# Binder variants against a Parcubacteria N-terminal domain-containing protein

The surface covered by the binder centred on a short target helix with exposed phenylalanine, serine and leucine side chains, flanked by the N-terminal helix, strands and loops. The target was an N-terminal domain-containing protein from the Parcubacteria group, and the 86-residue minibinder met it with helices 1 and 3.

Target sequence: MKQVKEVLVSPYRGSETTYEMVKEQIEARWGEECAEEFDPHTDAMPFSSWLAQGYVVKKGQKALKSVTFVEVKDENDKVVKKIRQTVNLFHKRQVEKMT

Starting binder: SIEYELILREAIAGVNRLINAILQYATPAEKKELLGRANALIAKFDDLLERAKIGVSDEFEREFRAATKEYFQLIKDVLATAEKNQ

The predicted pose of the binder on its target:
């Protein structure tokens, strides 16, 4: 059921392309050591992904910016273009367990 | 508030993904209950989104937190439904 949960909560998946852009922002906010420890699969996620794990975003937190690509298909399932969309992530330092 | 607006837009998109899962996995009786909750939650998030553009009050914070708890519970219930009926 892990695959269904991942799809239902958020389509965002870390990638080599977006890893560096997120890591750079982490370094700017929390320093090199935090950025070096950054695991793109566990340490930064969209709001819905954190919520599904029982965590909420703390008041006043600023999102980290990443991107995803959405494929646009015609009636024959042929990809006719890809749309770049901004994705808002929150680092594990920005969330707390929901009470 | 821009961060609340971003969160609320993502929450609405998340509830819409849950609706797709409900349509795929739920029995007719479960669909009636779960879709009702999902649609009500979208309406609450839409209202909060419009109010966030004006300003964030203690009332807004309370309602946002309550809606977030409903969303969490809906996620759990939809995932459990999908696991049971798969």
């Amino acid at each position: 059921m892990k695959q269904v949960k991942e799809v239902l909560v958020s389509p965002y998946r870390g990638s080599e392309t977006t890893y560096e852009m997120v890591k750079e922002q982490i370094e700017a906010r929390w320093g090199e050591e935090c950025a070096e420890e950054f695991d793109p699969h566990t340490d930064a996620m969209p709001f819905s992904s954190w919520l599904a794990q029982g965590y909420v975003v703390k008041k006043g937190q600023k999102a980290l910016k990443s991107v995803t690509f959405v494929e646009v298909k015609d009636e024959n399932d042929k990809v006719v273009k890809k749309i770049r969309q901004t994705v808002n992530l929150f680092h594990k330092r920005q969330v707390e367990k929901m009470t | 508030s821009i961060e609340y607006e971003l969160i609320l837009r993502e929450a609405i998109a998340g509830v819409n993904r849950l609706i797709n899962a409900i349509l795929q996995y739920a029995t007719p009786a479960e669909k009636k209950e779960l879709l009702g909750r999902a649609n009500a939650l979208i309406a609450k998030f839409d209202d909060l989104l419009e109010r966030a553009k004006i300003g964030v009050s203690d009332e807004f914070e309370r309602e946002f937190r309550a809606a977030t708890k409903e969303y969490f519970q809906l996620i759990k219930d939809v995932l459990a439904t999908a696991e049971k009926n798969q």

All structures and binding effects here were computed, and only experiments could confirm them. Each round was compared with the working design, the best variant up to that point.

## Round 1: position 11

With serine in place of binder Ala11, the predicted interface was far less stable. Alanine in helix 1 had rested against target Phe47, and the variant could not be placed reliably on the target. A hydroxyl beside that ring may have been costly in this particular design. Alanine stayed.

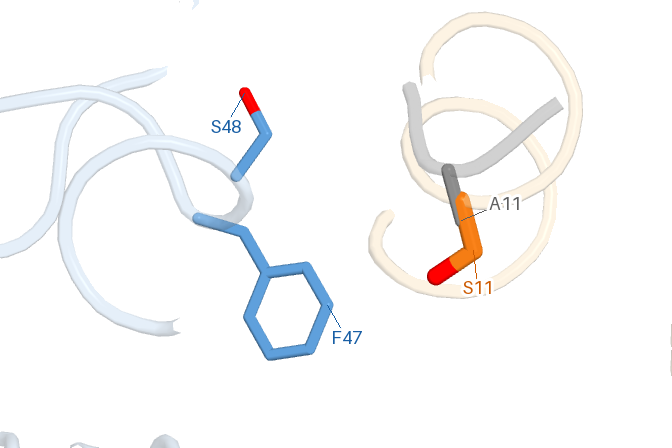
Serine in place of binder Ala11 near target Phe47 and Ser48, with the old side chain gray, the new one orange and target residues blue. Throughout, dashed lines are the polar contacts of just the one model drawn; only those that persist from model to model count as bonds in the text.

## Round 2: positions 7 and 72

Provided it had methionine in place of Ile7 and tyrosine in place of Phe72, the binder was expected to tighten its hold. Methionine in helix 1 kept target Phe47 and Phe90 and also reached Val57, perhaps through its longer, flexible chain. Tyrosine in helix 3 met target Leu51, Gly54 and Met98, as phenylalanine had. Neither substitution could be credited alone, and both entered the working design.

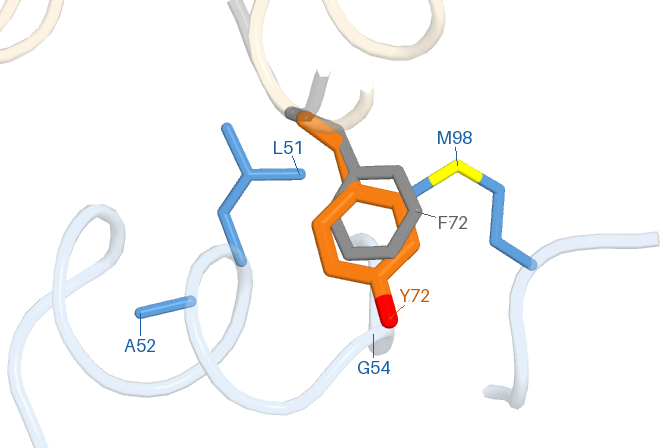
Tyrosine in place of binder Phe72, with target Leu51, Ala52, Gly54 and Met98.

## Round 3: position 86

The thing to know about tryptophan in place of binder Gln86 was that it weakened the modelled interaction. The terminal glutamine had only grazed target Val4, whereas tryptophan lay against it. That added contact did not explain the loss, and glutamine was kept.

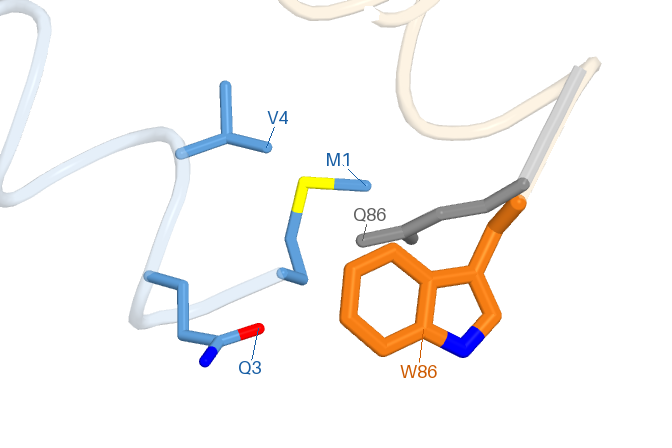
Tryptophan in place of binder Gln86, with target Met1, Gln3 and Val4.

## Round 4: positions 6, 10 and 78

Isoleucine in place of binder Leu6, aspartate in place of Glu10 and threonine in place of Val78 were together flagged for a predicted affinity gain. Glutamate in helix 1 had hydrogen-bonded to the side chain and backbone of target Ser48. The shorter aspartate kept those bonds and added the backbone of target Phe47. Position 6 still touched target Asn88, while position 78 lost steady contact with target Leu8 in this model. The extra bond may have helped, but was not tested alone. All three were carried forward.

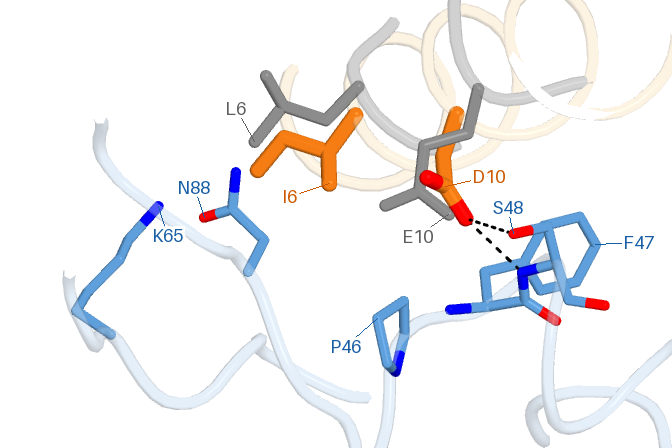
Aspartate in place of binder Glu10 and isoleucine in place of Leu6, with target Phe47, Ser48 and Asn88.

## Round 5: position 61

The variant with aspartate in place of binder Glu61 was predicted to bind about as well. Glutamate in helix 3 had scarcely reached target Lys59, and aspartate formed a salt bridge with it. Competition from water may have limited that bridge's value. Glutamate stayed.

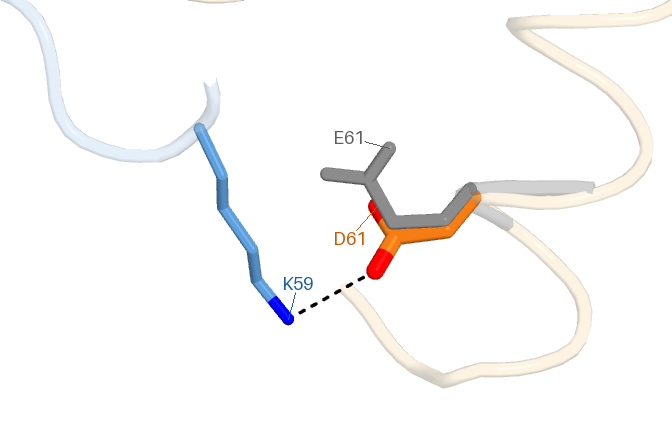
Aspartate in place of binder Glu61, with target Lys59.

## Round 6: position 75

With tyrosine in place of binder Ile75, the modelled interface was more stable. Isoleucine in helix 3 had touched target Ala52, while tyrosine spanned target Ala52 and Leu8. The larger ring probably filled space between the two target helices. Binder Arg17 also gained packing against target Val9 and Ser10. Tyrosine joined the working design.

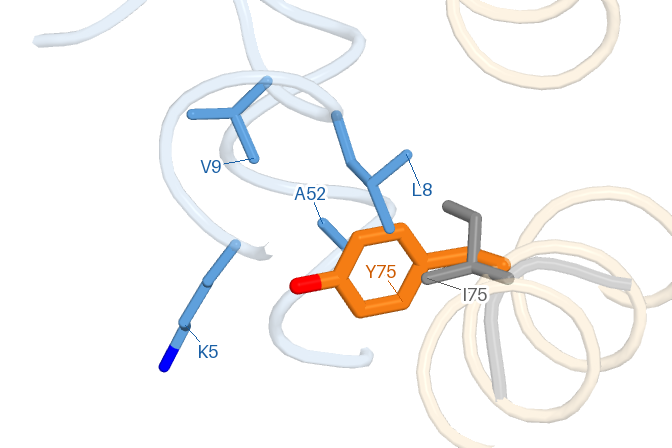
Tyrosine in place of binder Ile75, with target Lys5, Leu8, Val9 and Ala52.

## Round 7: positions 2, 46 and 72

Given lysine in place of Ile2, glutamate in place of Asp46 and phenylalanine in place of Tyr72, the binder's grip was expected to hold. Positions 2 and 46 made no lasting target contact before or after. Either ring at 72 covered target Ala52, Gln53, Gly54 and Met98, suggesting that the hydroxyl was dispensable. None was adopted.

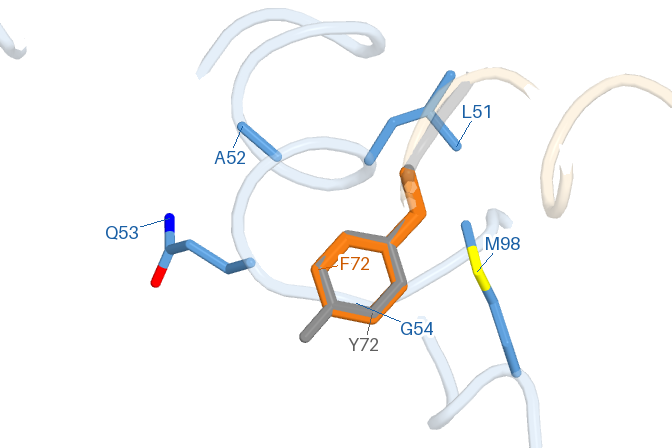
Phenylalanine in place of binder Tyr72, with target Ala52, Gln53, Gly54 and Met98.

## Round 8: position 10

The main point about isoleucine in place of binder Asp10 was that it weakened the computed interaction. Isoleucine still touched target Phe47 and Ser48, but its hydrocarbon side chain could not replace aspartate's hydrogen bonds to their backbone and the serine hydroxyl. The site appeared to need an acceptor, and aspartate stayed.

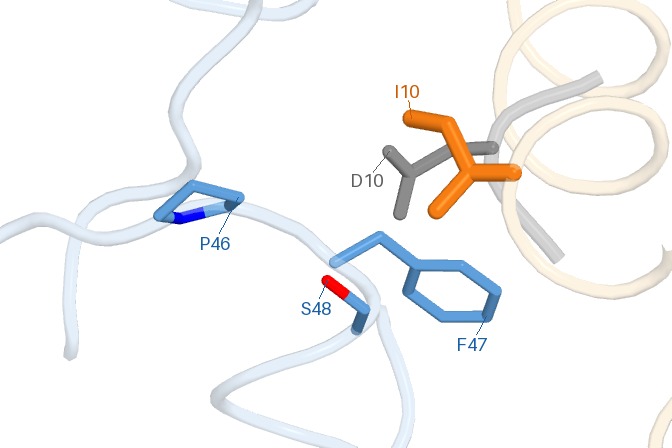
Isoleucine in place of binder Asp10, with target Pro46, Phe47 and Ser48.

## Round 9: position 79

Valine in place of binder Leu79 was flagged as making little difference to predicted affinity. Leucine, late in helix 3, had reached target Val4, Lys5 and Leu8, whereas the shorter valine reached only Lys5. The lost packing apparently mattered little. Leucine was retained.

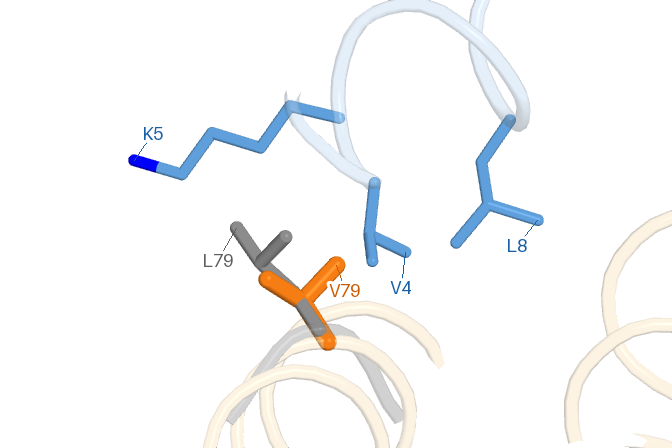
Valine in place of binder Leu79, with target Val4, Lys5 and Leu8.

## Round 10: position 65

The variant with asparagine in place of binder Arg65 bound about as well in the prediction. This helix 3 position lost its packing against target Val56 and its salt bridge to target Glu96. A new bridge from binder Glu61 to target Lys59 may have compensated. Arginine stayed.

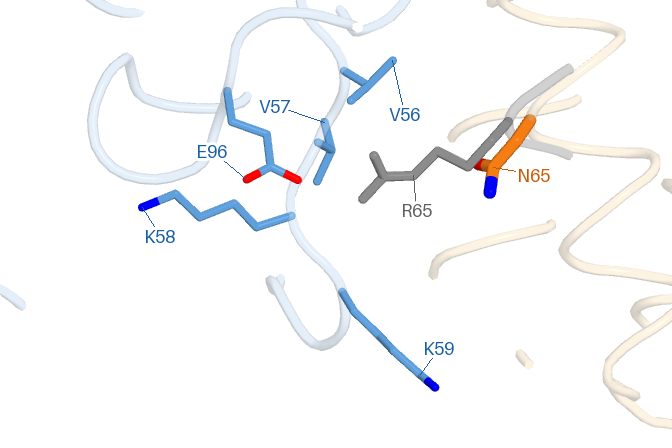
Asparagine in place of binder Arg65, with target Val56, Lys59 and Glu96.

## Round 11: positions 17 and 75

With threonine in place of binder Arg17 and leucine in place of Tyr75, the computed interface was far less stable. Arginine in helix 1 had lain along target Leu8, Val9 and Ser10, hydrogen-bonding to the target's Val9 backbone and Ser48. Tyrosine had bridged target Leu8 and Ala52. No reliable bound arrangement emerged. The smaller side chains plausibly lacked the reach, though their effects could not be separated. Both were dropped.

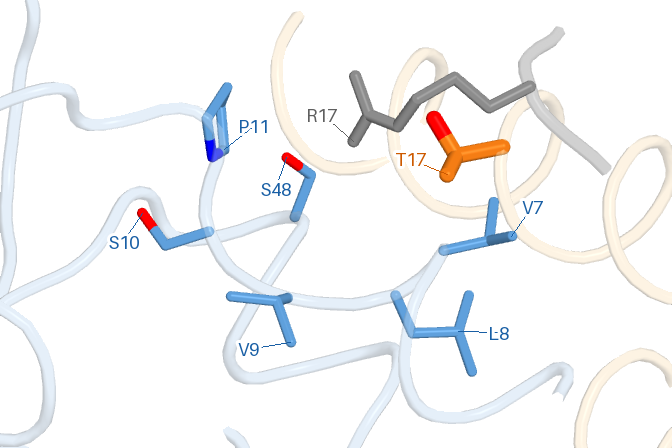
Threonine in place of binder Arg17, with target Leu8, Val9, Ser10 and Ser48.

## Round 12: positions 6 and 9

With leucine in place of Ile6 and alanine in place of Arg9, both in helix 1, the binder's hold was expected to remain similar. Isoleucine had sat against target Asn88, while leucine only brushed it and target Lys65, so close packing there seemed optional. Neither residue at 9 engaged the target steadily. The working design was unchanged.

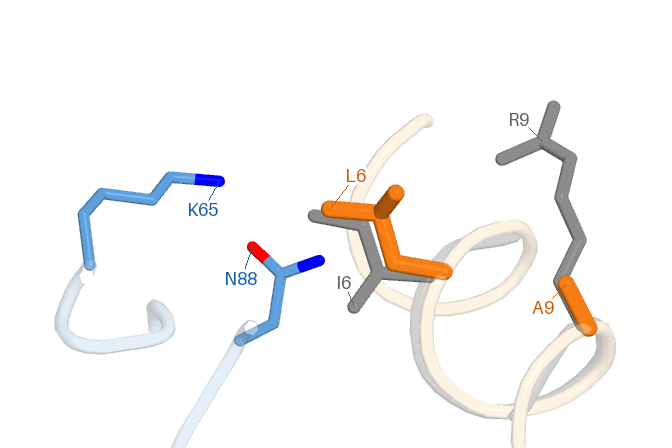
Leucine in place of binder Ile6 and alanine in place of Arg9, with target Lys65 and Asn88.

## Round 13: position 86

The thing to note about asparagine in place of binder Gln86 was that it left the predicted interaction essentially alone. Both amides rested on target Val4, consistent with a conservative change at the chain's end. Glutamine remained.

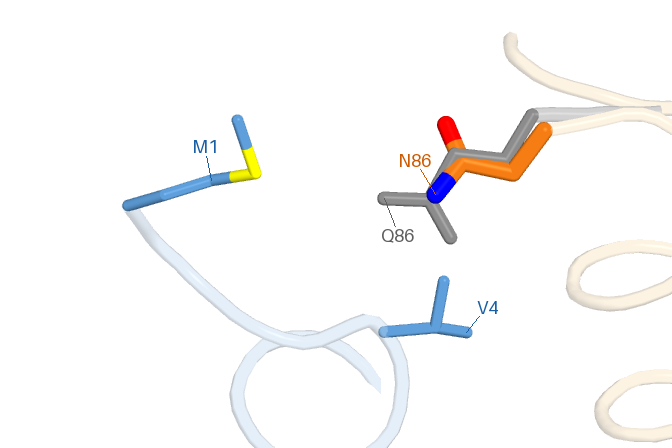
Asparagine in place of binder Gln86, with target Met1 and Val4.

## Round 14: positions 50 and 71

Arginine in place of binder Glu50 and phenylalanine in place of Tyr71 were flagged as roughly neutral for computed affinity. Position 50 in helix 2 had no persistent target contact with either charge. Both rings at 71 in helix 3 met target Leu51, a nonpolar contact needing no hydroxyl. Neither substitution was kept.

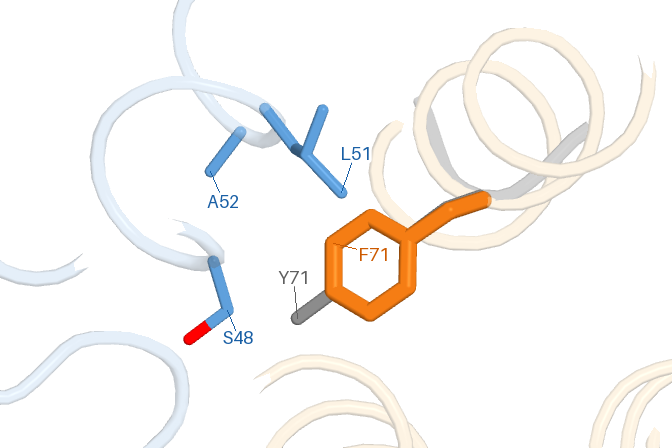
Phenylalanine in place of binder Tyr71, with target Ser48, Leu51 and Ala52.

## Round 15: positions 7 and 68

The variant with leucine in place of binder Met7 and glutamate in place of Thr68 was predicted to bind about as well. Leucine preserved the contacts with target Phe47, Val57 and Phe90. Glutamate in helix 3 preserved those with target Phe47, Leu51 and Val56, presumably through its methylene groups. Neither was carried forward.

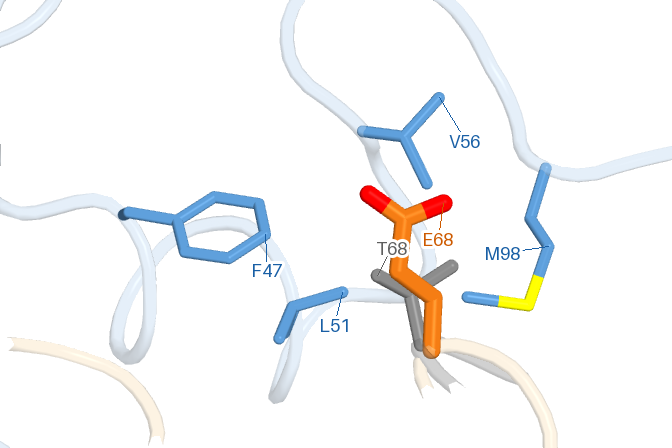
Glutamate in place of binder Thr68, with target Phe47, Leu51 and Val56.

## Round 16: positions 11 and 69

With serine in place of binder Ala11 and isoleucine in place of Lys69, the modelled interface was about as stable as before. Serine only skimmed target Phe47 and Leu51, where alanine had packed against Phe47. Isoleucine in helix 3 kept lysine's contact with target Met98. Unlike in round 1, serine was tolerated, perhaps because the accumulated substitutions or the new isoleucine offset its cost. Neither was adopted.

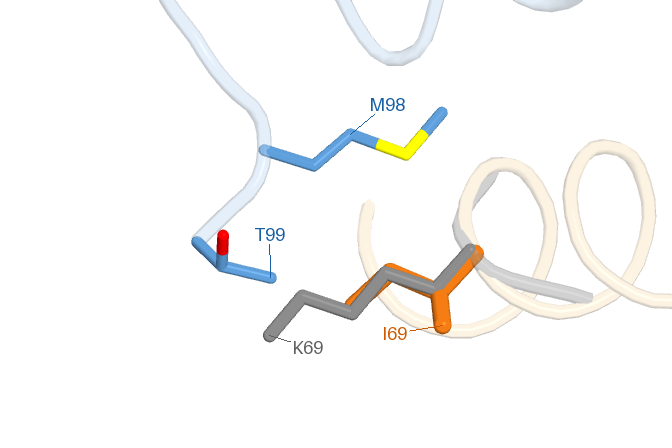
Isoleucine in place of binder Lys69, with target Met98 and Thr99.

## The final design

The best design came from round 6 and was predicted to bind far better than the start. It carried Ile6, Met7, Asp10, Tyr72, Tyr75 and Thr78.

Final binder: SIEYEIMLRDAIAGVNRLINAILQYATPAEKKELLGRANALIAKFDDLLERAKIGVSDEFEREFRAATKEYYQLYKDTLATAEKNQ

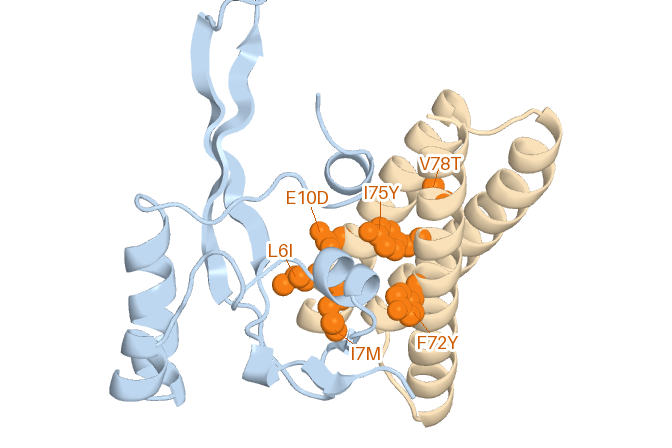
The final complex, with the target pale blue, the binder pale orange and side chains differing from the start as orange spheres.

## What the target wanted

On binder helix 1, the predictions favored methionine or leucine at 7 against target Phe47, Val57 and Phe90, and an acceptor such as aspartate at 10 for target Phe47 and Ser48. Alanine was the safer choice at 11. Arginine at 17 linked target Val9 and Ser48, though its contribution was never isolated.

On binder helix 3, they favored tyrosine at 75 across target Leu8 and Ala52, and accepted phenylalanine or tyrosine at 71 and 72. Peripheral salt bridges made little difference. The predictions argued against a hydrocarbon side chain at 10, tryptophan at 86, and shrinking positions 17 and 75 together.